# Minibinder design against an Acidobacteriota anticodon-binding domain protein

The target was an aminoacyl-tRNA synthetase class I anticodon-binding domain-containing protein from an Acidobacteriota bacterium.

Target sequence, possibly a single domain: MFEKTVDLIRQRFFTLKDFSGQGRAYFSDDFDYDETAVKKNLHKEPRLREFLPALADRLEAVEPWTAEASEAALRAYAEEANVKAGLLINAARTMLTGQYVGPSMFEVFEVMGRDRSVNRLRSGVPWADTA

Starting minibinder: SSSFSIEERFEFLELMKEMVDSLDKKELEKLYNFIRGFALLFMFLAAKKKAEKKKKKGKDDDDDDDDQYGYDPEEKEFIKKLKAFLKKLKKLIQ

Folding the sequences together gives this model.
Amino acid sequence: MFEKTVDLIRQRFFTLKDFSGQGRAYFSDDFDYDETAVKKNLHKEPRLREFLPALADRLEAVEPWTAEASEAALRAYAEEANVKAGLLINAARTMLTGQYVGPSMFEVFEVMGRDRSVNRLRSGVPWADTA
Amino acid sequence: SSSFSIEERFEFLELMKEMVDSLDKKELEKLYNFIRGFALLFMFLAAKKKAEKKKKKGKDDDDDDDDQYGYDPEEKEFIKKLKAFLKKLKKLIQ
């Protein structure tokens, strides 16, 4: 029963292949980053290489892990770093999903889970060609 | 142009709920991770649809404000139920 239901869902995903390309980040840690998102949201602010791991450190300490608590932690760090929260929000969207469009990042944090969110914020993948 | 119709999404969710009592902890974790991916995917598709409507009306990019255009009421309800199911699964795994 369980395997049959999972197989039906997998079959429907394969028929939505063009959409699942952009949605790959929601099922796998191995996903592509949109070039425009990386340029606009990451590379235009080099300090993000420092800011995103620092944000990850603050998020790692959040309890309970909720959209509201992650929002409070992100906004508190934005104030500490003297930057607009939108800079961090858009950077996080790119780091976690590879896309520049998506749902509320605080809902993504909550549903994706703390450990995966923090690990993606600390990822070097969007910066790999600069090392 | 087969899509996962709204009726099929609700039927799927009910089937998943019915299976919970027969799953061991390892299977519950697999179900949780699978349903989590679906929730994120459906939230993304709704956000993408909103962004496409905005573009069609001639509006440019926007700030980080999440004032969403209305999802279809049934899509909104489905995402809400899916999130609630995730919370229940997480409690069962703990």

All structures and binding effects described here were computed, and none was measured.

## Trial 1: Leu40Val + Leu41Ile

Leu40Val + Leu41Ile caused a large predicted loss against the starting design, which served as the first baseline. In the binder's second helix, Leu40 had packed against target Tyr26, Val108, Val111 and Met112, and Leu41 against target Phe13 and Phe27. The edited binder could not be placed reliably. Both replacements branch close to the backbone, which may have spoiled the fit or the helix, but their effects could not be separated.

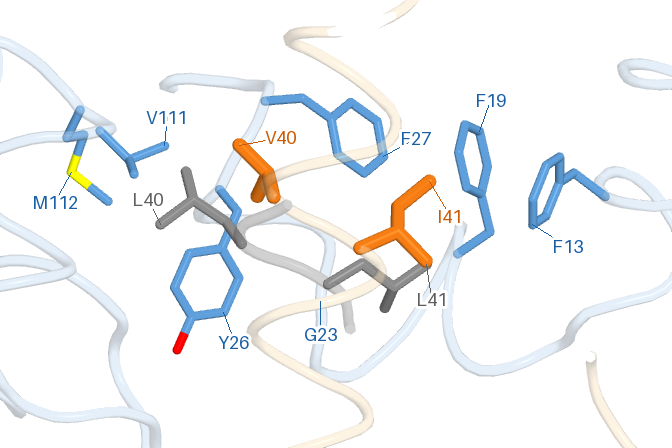
Leu40Val and Leu41Ile near target Phe13, Tyr26, Phe27, Val111 and Met112, with old side chains gray, new ones orange and target residues blue. In every panel, a dashed line is a polar contact in that particular model; the discussion ignores those that don't recur across predictions.

## Trial 2: Ala47Leu

Predicted affinity decreased with Ala47Leu. Ala47, further along the second helix, had rested on target loop residues Gly102 and Pro103, whereas leucine reached only Pro103. New contacts elsewhere, including binder Phe12 with target Phe13, did not compensate. A small side chain probably let the helix lie closer to this loop.

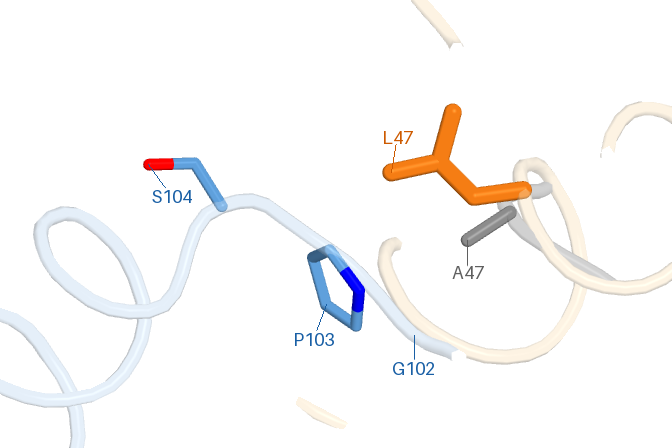
Ala47Leu beside target Gly102, Pro103 and Ser104.

## Trial 3: Glu8Ala + Lys30Ile

Glu8Ala + Lys30Ile left predicted affinity essentially unchanged, and the baseline stood. In the binder's first helix, alanine gave up the salt bridge from Glu8 to target Arg12. In the second, Ile30 kept the lysine's packing on target Phe2 and added Glu3. Either both edits mattered little or their effects cancelled.

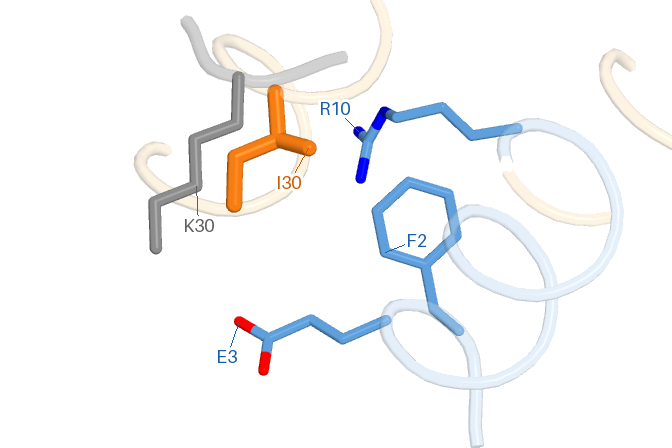
Lys30Ile with target Phe2, Glu3 and Arg10.

## Trial 4: Phe34Tyr + Leu41Ile

The predicted effect of Phe34Tyr + Leu41Ile was negative. Binder Phe34, in the second helix, had packed on target Val6 and Ile9; tyrosine kept Val6 but traded Ile9 for Arg10. Ile41 left target Phe13 and Phe27 for Phe19, Gly23 and Tyr26. A hydroxyl may have suited the nonpolar patch poorly, though Leu41Ile, shared with trial 1, was also a plausible cause.

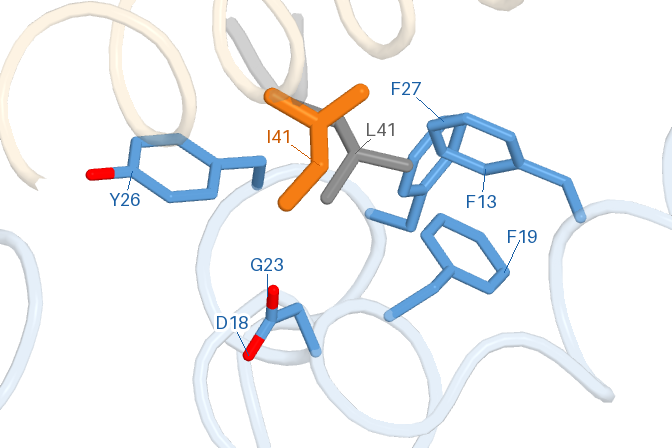
Leu41Ile among target Phe13, Phe19, Gly23, Tyr26 and Phe27.

## Trial 5: Glu8Asp + Asp64Ser

Glu8Asp + Asp64Ser made no appreciable difference to predicted affinity and was not kept. The shorter Asp8 still formed the salt bridge to target Arg12. Asp64, in the binder's long acidic loop, had only grazed target Gly86, and serine found no stable partner, so little changed at the interface.

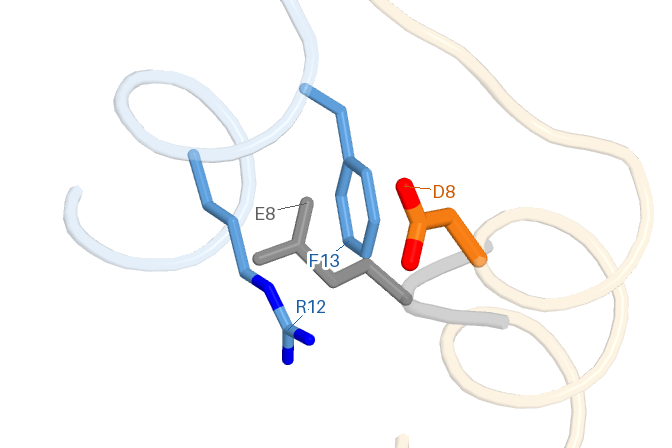
Glu8Asp next to target Arg12 and Phe13.

## Trial 6: Leu40Tyr

With Leu40Tyr, predicted affinity was far lower. The leucine's fit against target Tyr26, Val108, Val111 and Met112 gave way to a complex with no dependable arrangement. This single edit showed that binder position 40 was sensitive in its own right. Together with trial 1, it suggested a hydrophobic pocket matched to leucine's shape and ill suited to a bulky ring with a polar tip.

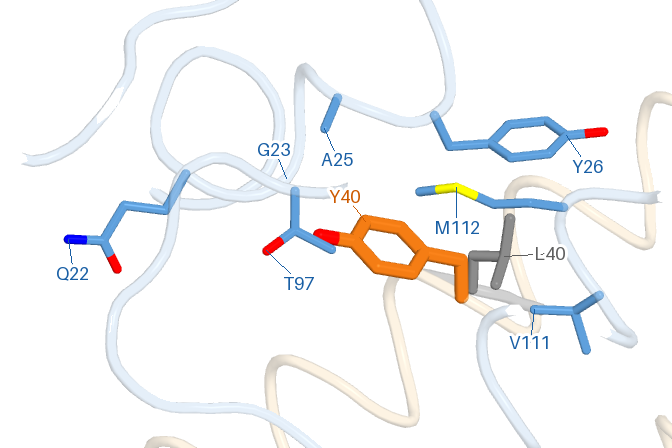
Leu40Tyr with target Gln22, Tyr26, Val111 and Met112.

## Trial 7: Arg9Met + Gln68Ser

Arg9Met + Gln68Ser produced a predicted gain and became the baseline. Arg9, in the binder's first helix, had made no lasting contact, while methionine packed on target Phe13. Loop position 68 had no steady partner before or after.

Elsewhere, binder Phe12 gained packing on target Arg12, Phe44 reached target Pro103, and Lys83 formed a salt bridge with target Glu110. Binder Arg36 lost its hydrogen bond to the backbone of target Met112. A flexible nonpolar side chain against an aromatic ring was the likeliest explanation for the gain, but neither edit was tested alone.

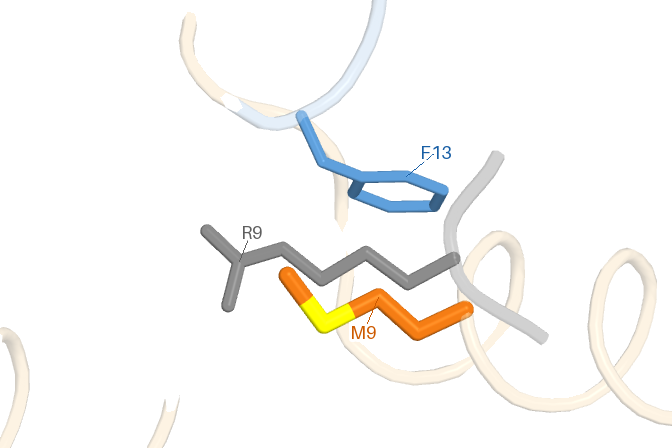
Arg9Met beside target Phe13.

## Trial 8: Phe44Arg

Phe44Arg lowered predicted affinity relative to the new baseline. From the second helix, Phe44 had spanned target Gln22, Tyr26, Val101, Gly102 and Pro103. Arginine hydrogen-bonded to Gln22 and kept Tyr26 but lost the loop residues. The polar bond, even with added contacts elsewhere, apparently could not replace the broad face of the ring.

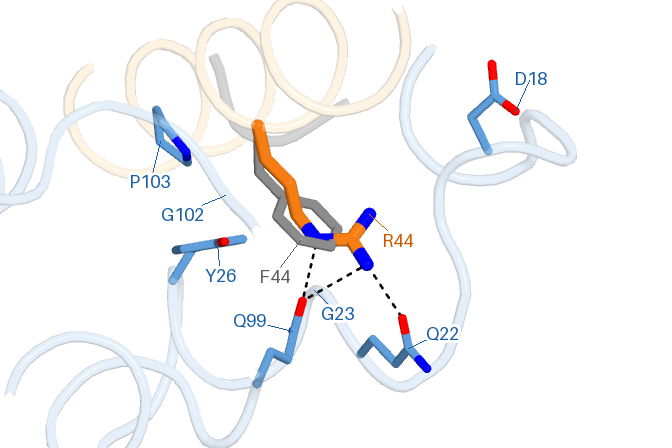
Phe44Arg near target Gln22, Tyr26, Gly102 and Pro103.

## Trial 9: Asp67Leu + Ser68Leu

The predicted effect of Asp67Leu + Ser68Leu was neutral, so the baseline remained. Neither binder loop position held a steady target contact before or after. Added hydrophobicity alone seemed insufficient to settle this loop onto the target.

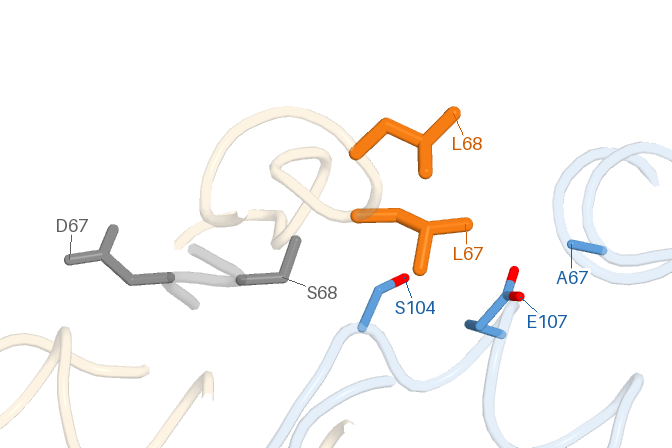
Asp67Leu and Ser68Leu, with the old binder overlaid on the new pose, and target Ala67, Ser104 and Glu107.

## Trial 10: Met43Leu

Met43Leu led to a predicted loss. Both residues packed on target Pro103 from the binder's second helix, so the contacts did not explain the result. Methionine's longer, unbranched chain may have adapted better to the surface.

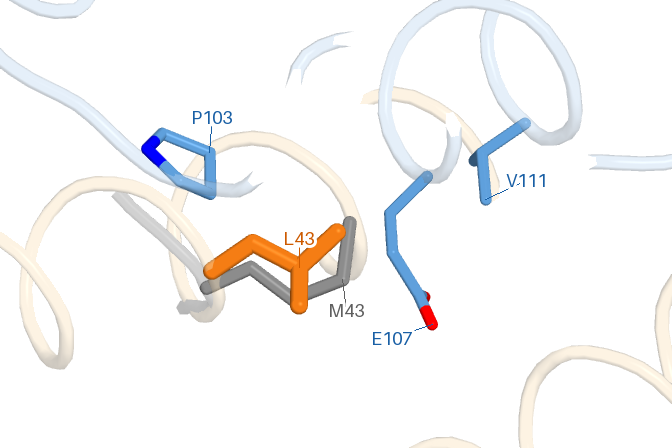
Met43Leu with target Pro103, Glu107 and Val111.

## Trial 11: Gly37Leu + Ala47Leu

Predicted affinity decreased sharply with Gly37Leu + Ala47Leu. Gly37, in the second helix, had only brushed target Tyr26 and Phe27. Leucine packed on both, but the binder shifted: Leu47 kept Gly102 without Pro103, and Leu40 lost target Met112 while picking up Pro103 and Glu107.

Extra bulk probably pushed the helix out of its seat. Ala47Leu had already been unfavorable alone, although on the earlier baseline, so the share due to Gly37Leu remained uncertain.

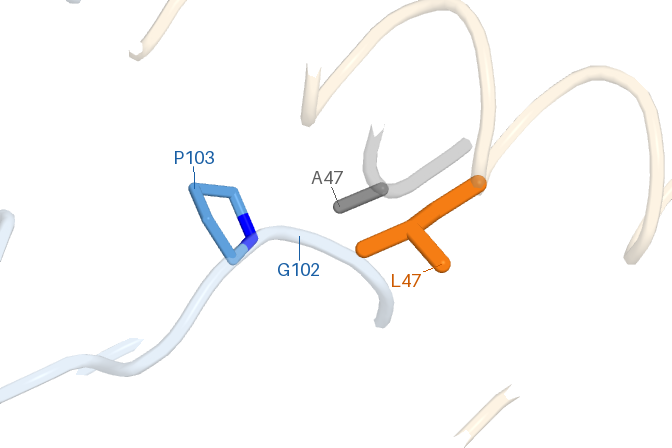
Ala47Leu against target Gly102 and Pro103.

## Trial 12: Arg36Trp + Leu41Met

For Arg36Trp + Leu41Met, the predicted effect was strongly negative. Binder Arg36 had packed on target Val111 and Met112, close to the like charge of Arg116. Tryptophan removed that repulsion, kept the packing and added Tyr26 and Arg116. Leu41 had by now been lying against target Phe14, Asp18, Phe19 and Phe27; methionine lost the first two and gained Gly23.

The altered fit at position 41 may have been costly, or the indole too bulky. The contacts did not settle which.

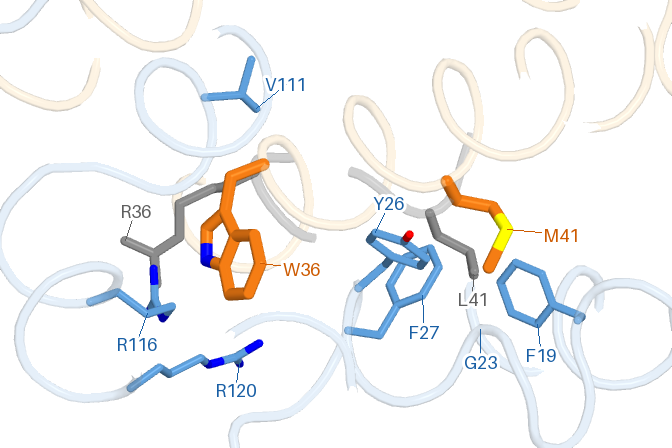
Arg36Trp and Leu41Met with target Phe19, Tyr26, Phe27, Val111 and Arg116.

## Trial 13: Asp64Gln

Predicted affinity held level with Asp64Gln, which was not carried forward. Neither residue engaged the target steadily from this binder loop position, and the loss of binder Phe12's packing on target Arg12 had no evident cost. As in trial 5, the charge at position 64 appeared dispensable.

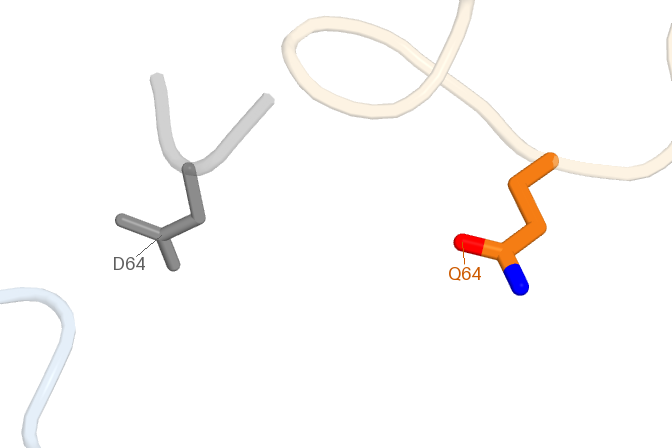
Asp64Gln, with the old binder overlaid on the new pose and no target residue near enough to draw.

## Trial 14: Met43Pro + Asp67Glu

A large predicted loss followed Met43Pro + Asp67Glu. Pro43 lost the methionine's contact with target Pro103, and Glu67, like the aspartate, stayed unengaged. The binder moved, taking Leu40 off target Tyr26 and Met112. Proline lacks the amide hydrogen needed for a helical hydrogen bond, so distortion of the second helix was the likely cause, though the edit was not isolated.

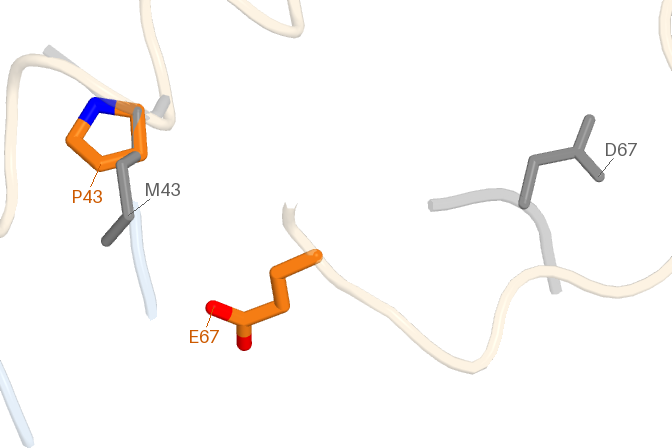
Met43Pro and Asp67Glu, with the old binder overlaid on the new pose and no target residue within drawing range.

## Trial 15: Phe4Leu

Phe4Leu gave neither a predicted gain nor a loss and was dropped. Near the binder's N-terminus, leucine retained the packing on target Phe13 and added Arg12, which binder Phe12 no longer contacted. This position did not seem to need an aromatic ring.

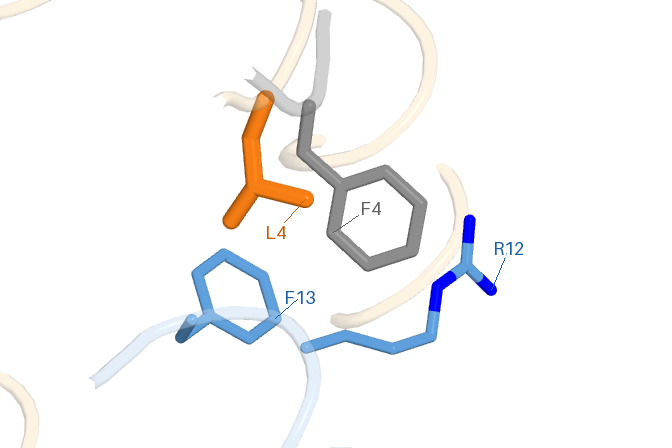
Phe4Leu beside target Arg12 and Phe13.

## Trial 16: Asp67Gln

Predicted affinity increased greatly with Asp67Gln, and this design became the baseline. Where the aspartate had no steady partner, Gln67 packed on target Asn90, Tyr100 and Val101. Its backbone hydrogen-bonded to Asn90 and to the backbone of Gly102. Its binder neighbors joined in: Asp66 formed a salt bridge and Ser68 a hydrogen bond with target Arg93. Binder Phe44 exchanged target Pro103 for Gln99.

The edit seemed to anchor a previously loose loop. Leucine and glutamate had not engaged here, albeit alongside other edits, which suggested that the site preferred a long side chain that was polar but uncharged.

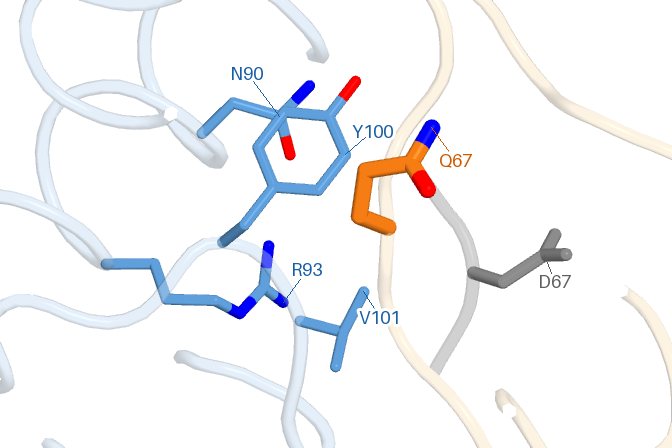
Asp67Gln with target Asn90, Arg93, Tyr100 and Val101.

## Trial 17: Phe44Lys

Phe44Lys made predicted affinity much lower, leaving the baseline in place. Lysine kept packing on target Gln22 and Tyr26 and hydrogen-bonded to Gln22, but lost Gln99. Binder Ala47 also left target Gly102, and the hydrogen bonds from binder Lys48 to Gln22 and Ser68 to Arg93 disappeared. As with arginine, a flexible cation seemed unable to bridge target Tyr26 and the nearby loop as the ring had.

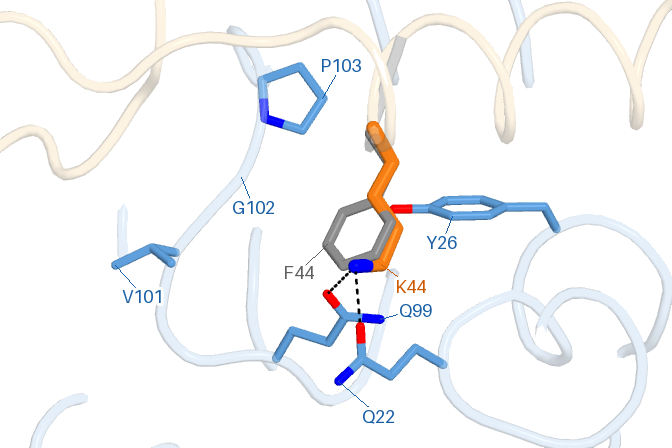
Phe44Lys near target Gln22, Tyr26, Gln99 and Gly102.

## Arg9Met + Asp67Gln + Gln68Ser

The best design came from trial 16 and carried these three edits. Its interface was confidently modelled, and its predicted affinity was far higher than that of the start.

Final sequence: SSSFSIEEMFEFLELMKEMVDSLDKKELEKLYNFIRGFALLFMFLAAKKKAEKKKKKGKDDDDDDDQSYGYDPEEKEFIKKLKAFLKKLKKLIQ

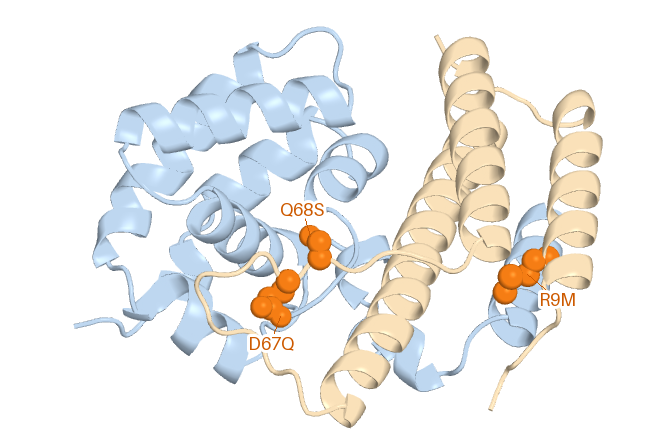
The whole final complex, with the target pale blue, the binder pale orange and the changed side chains as orange spheres.

## What the target wants from a binder

The predictions favored a closely fitted, largely nonpolar second helix. Its core was Leu40 against target Tyr26, Val108, Val111 and Met112, Leu41 against Phe14 and Phe27, and aromatic Phe44 against Gln22 and Tyr26. Methionine was preferred at binder position 43 and alanine at 47. Phe34, Arg36 and Gly37 were also best retained, although they were only changed in pairs.

Beyond that helix, the predictions favored Gln67, which brought the binder's acidic loop onto target Asn90, Arg93 and Tyr100 through Gly102. Met9 against target Phe13 was favored together with Ser68. Binder positions 4, 8, 30 and 64 tolerated the replacements tried.

The changes to avoid, by these predictions, were tyrosine at 40, a positive charge at 44, leucine at 43 or 47, and probably added bulk at 37, proline within the second helix or any reshaping of the leucine pair.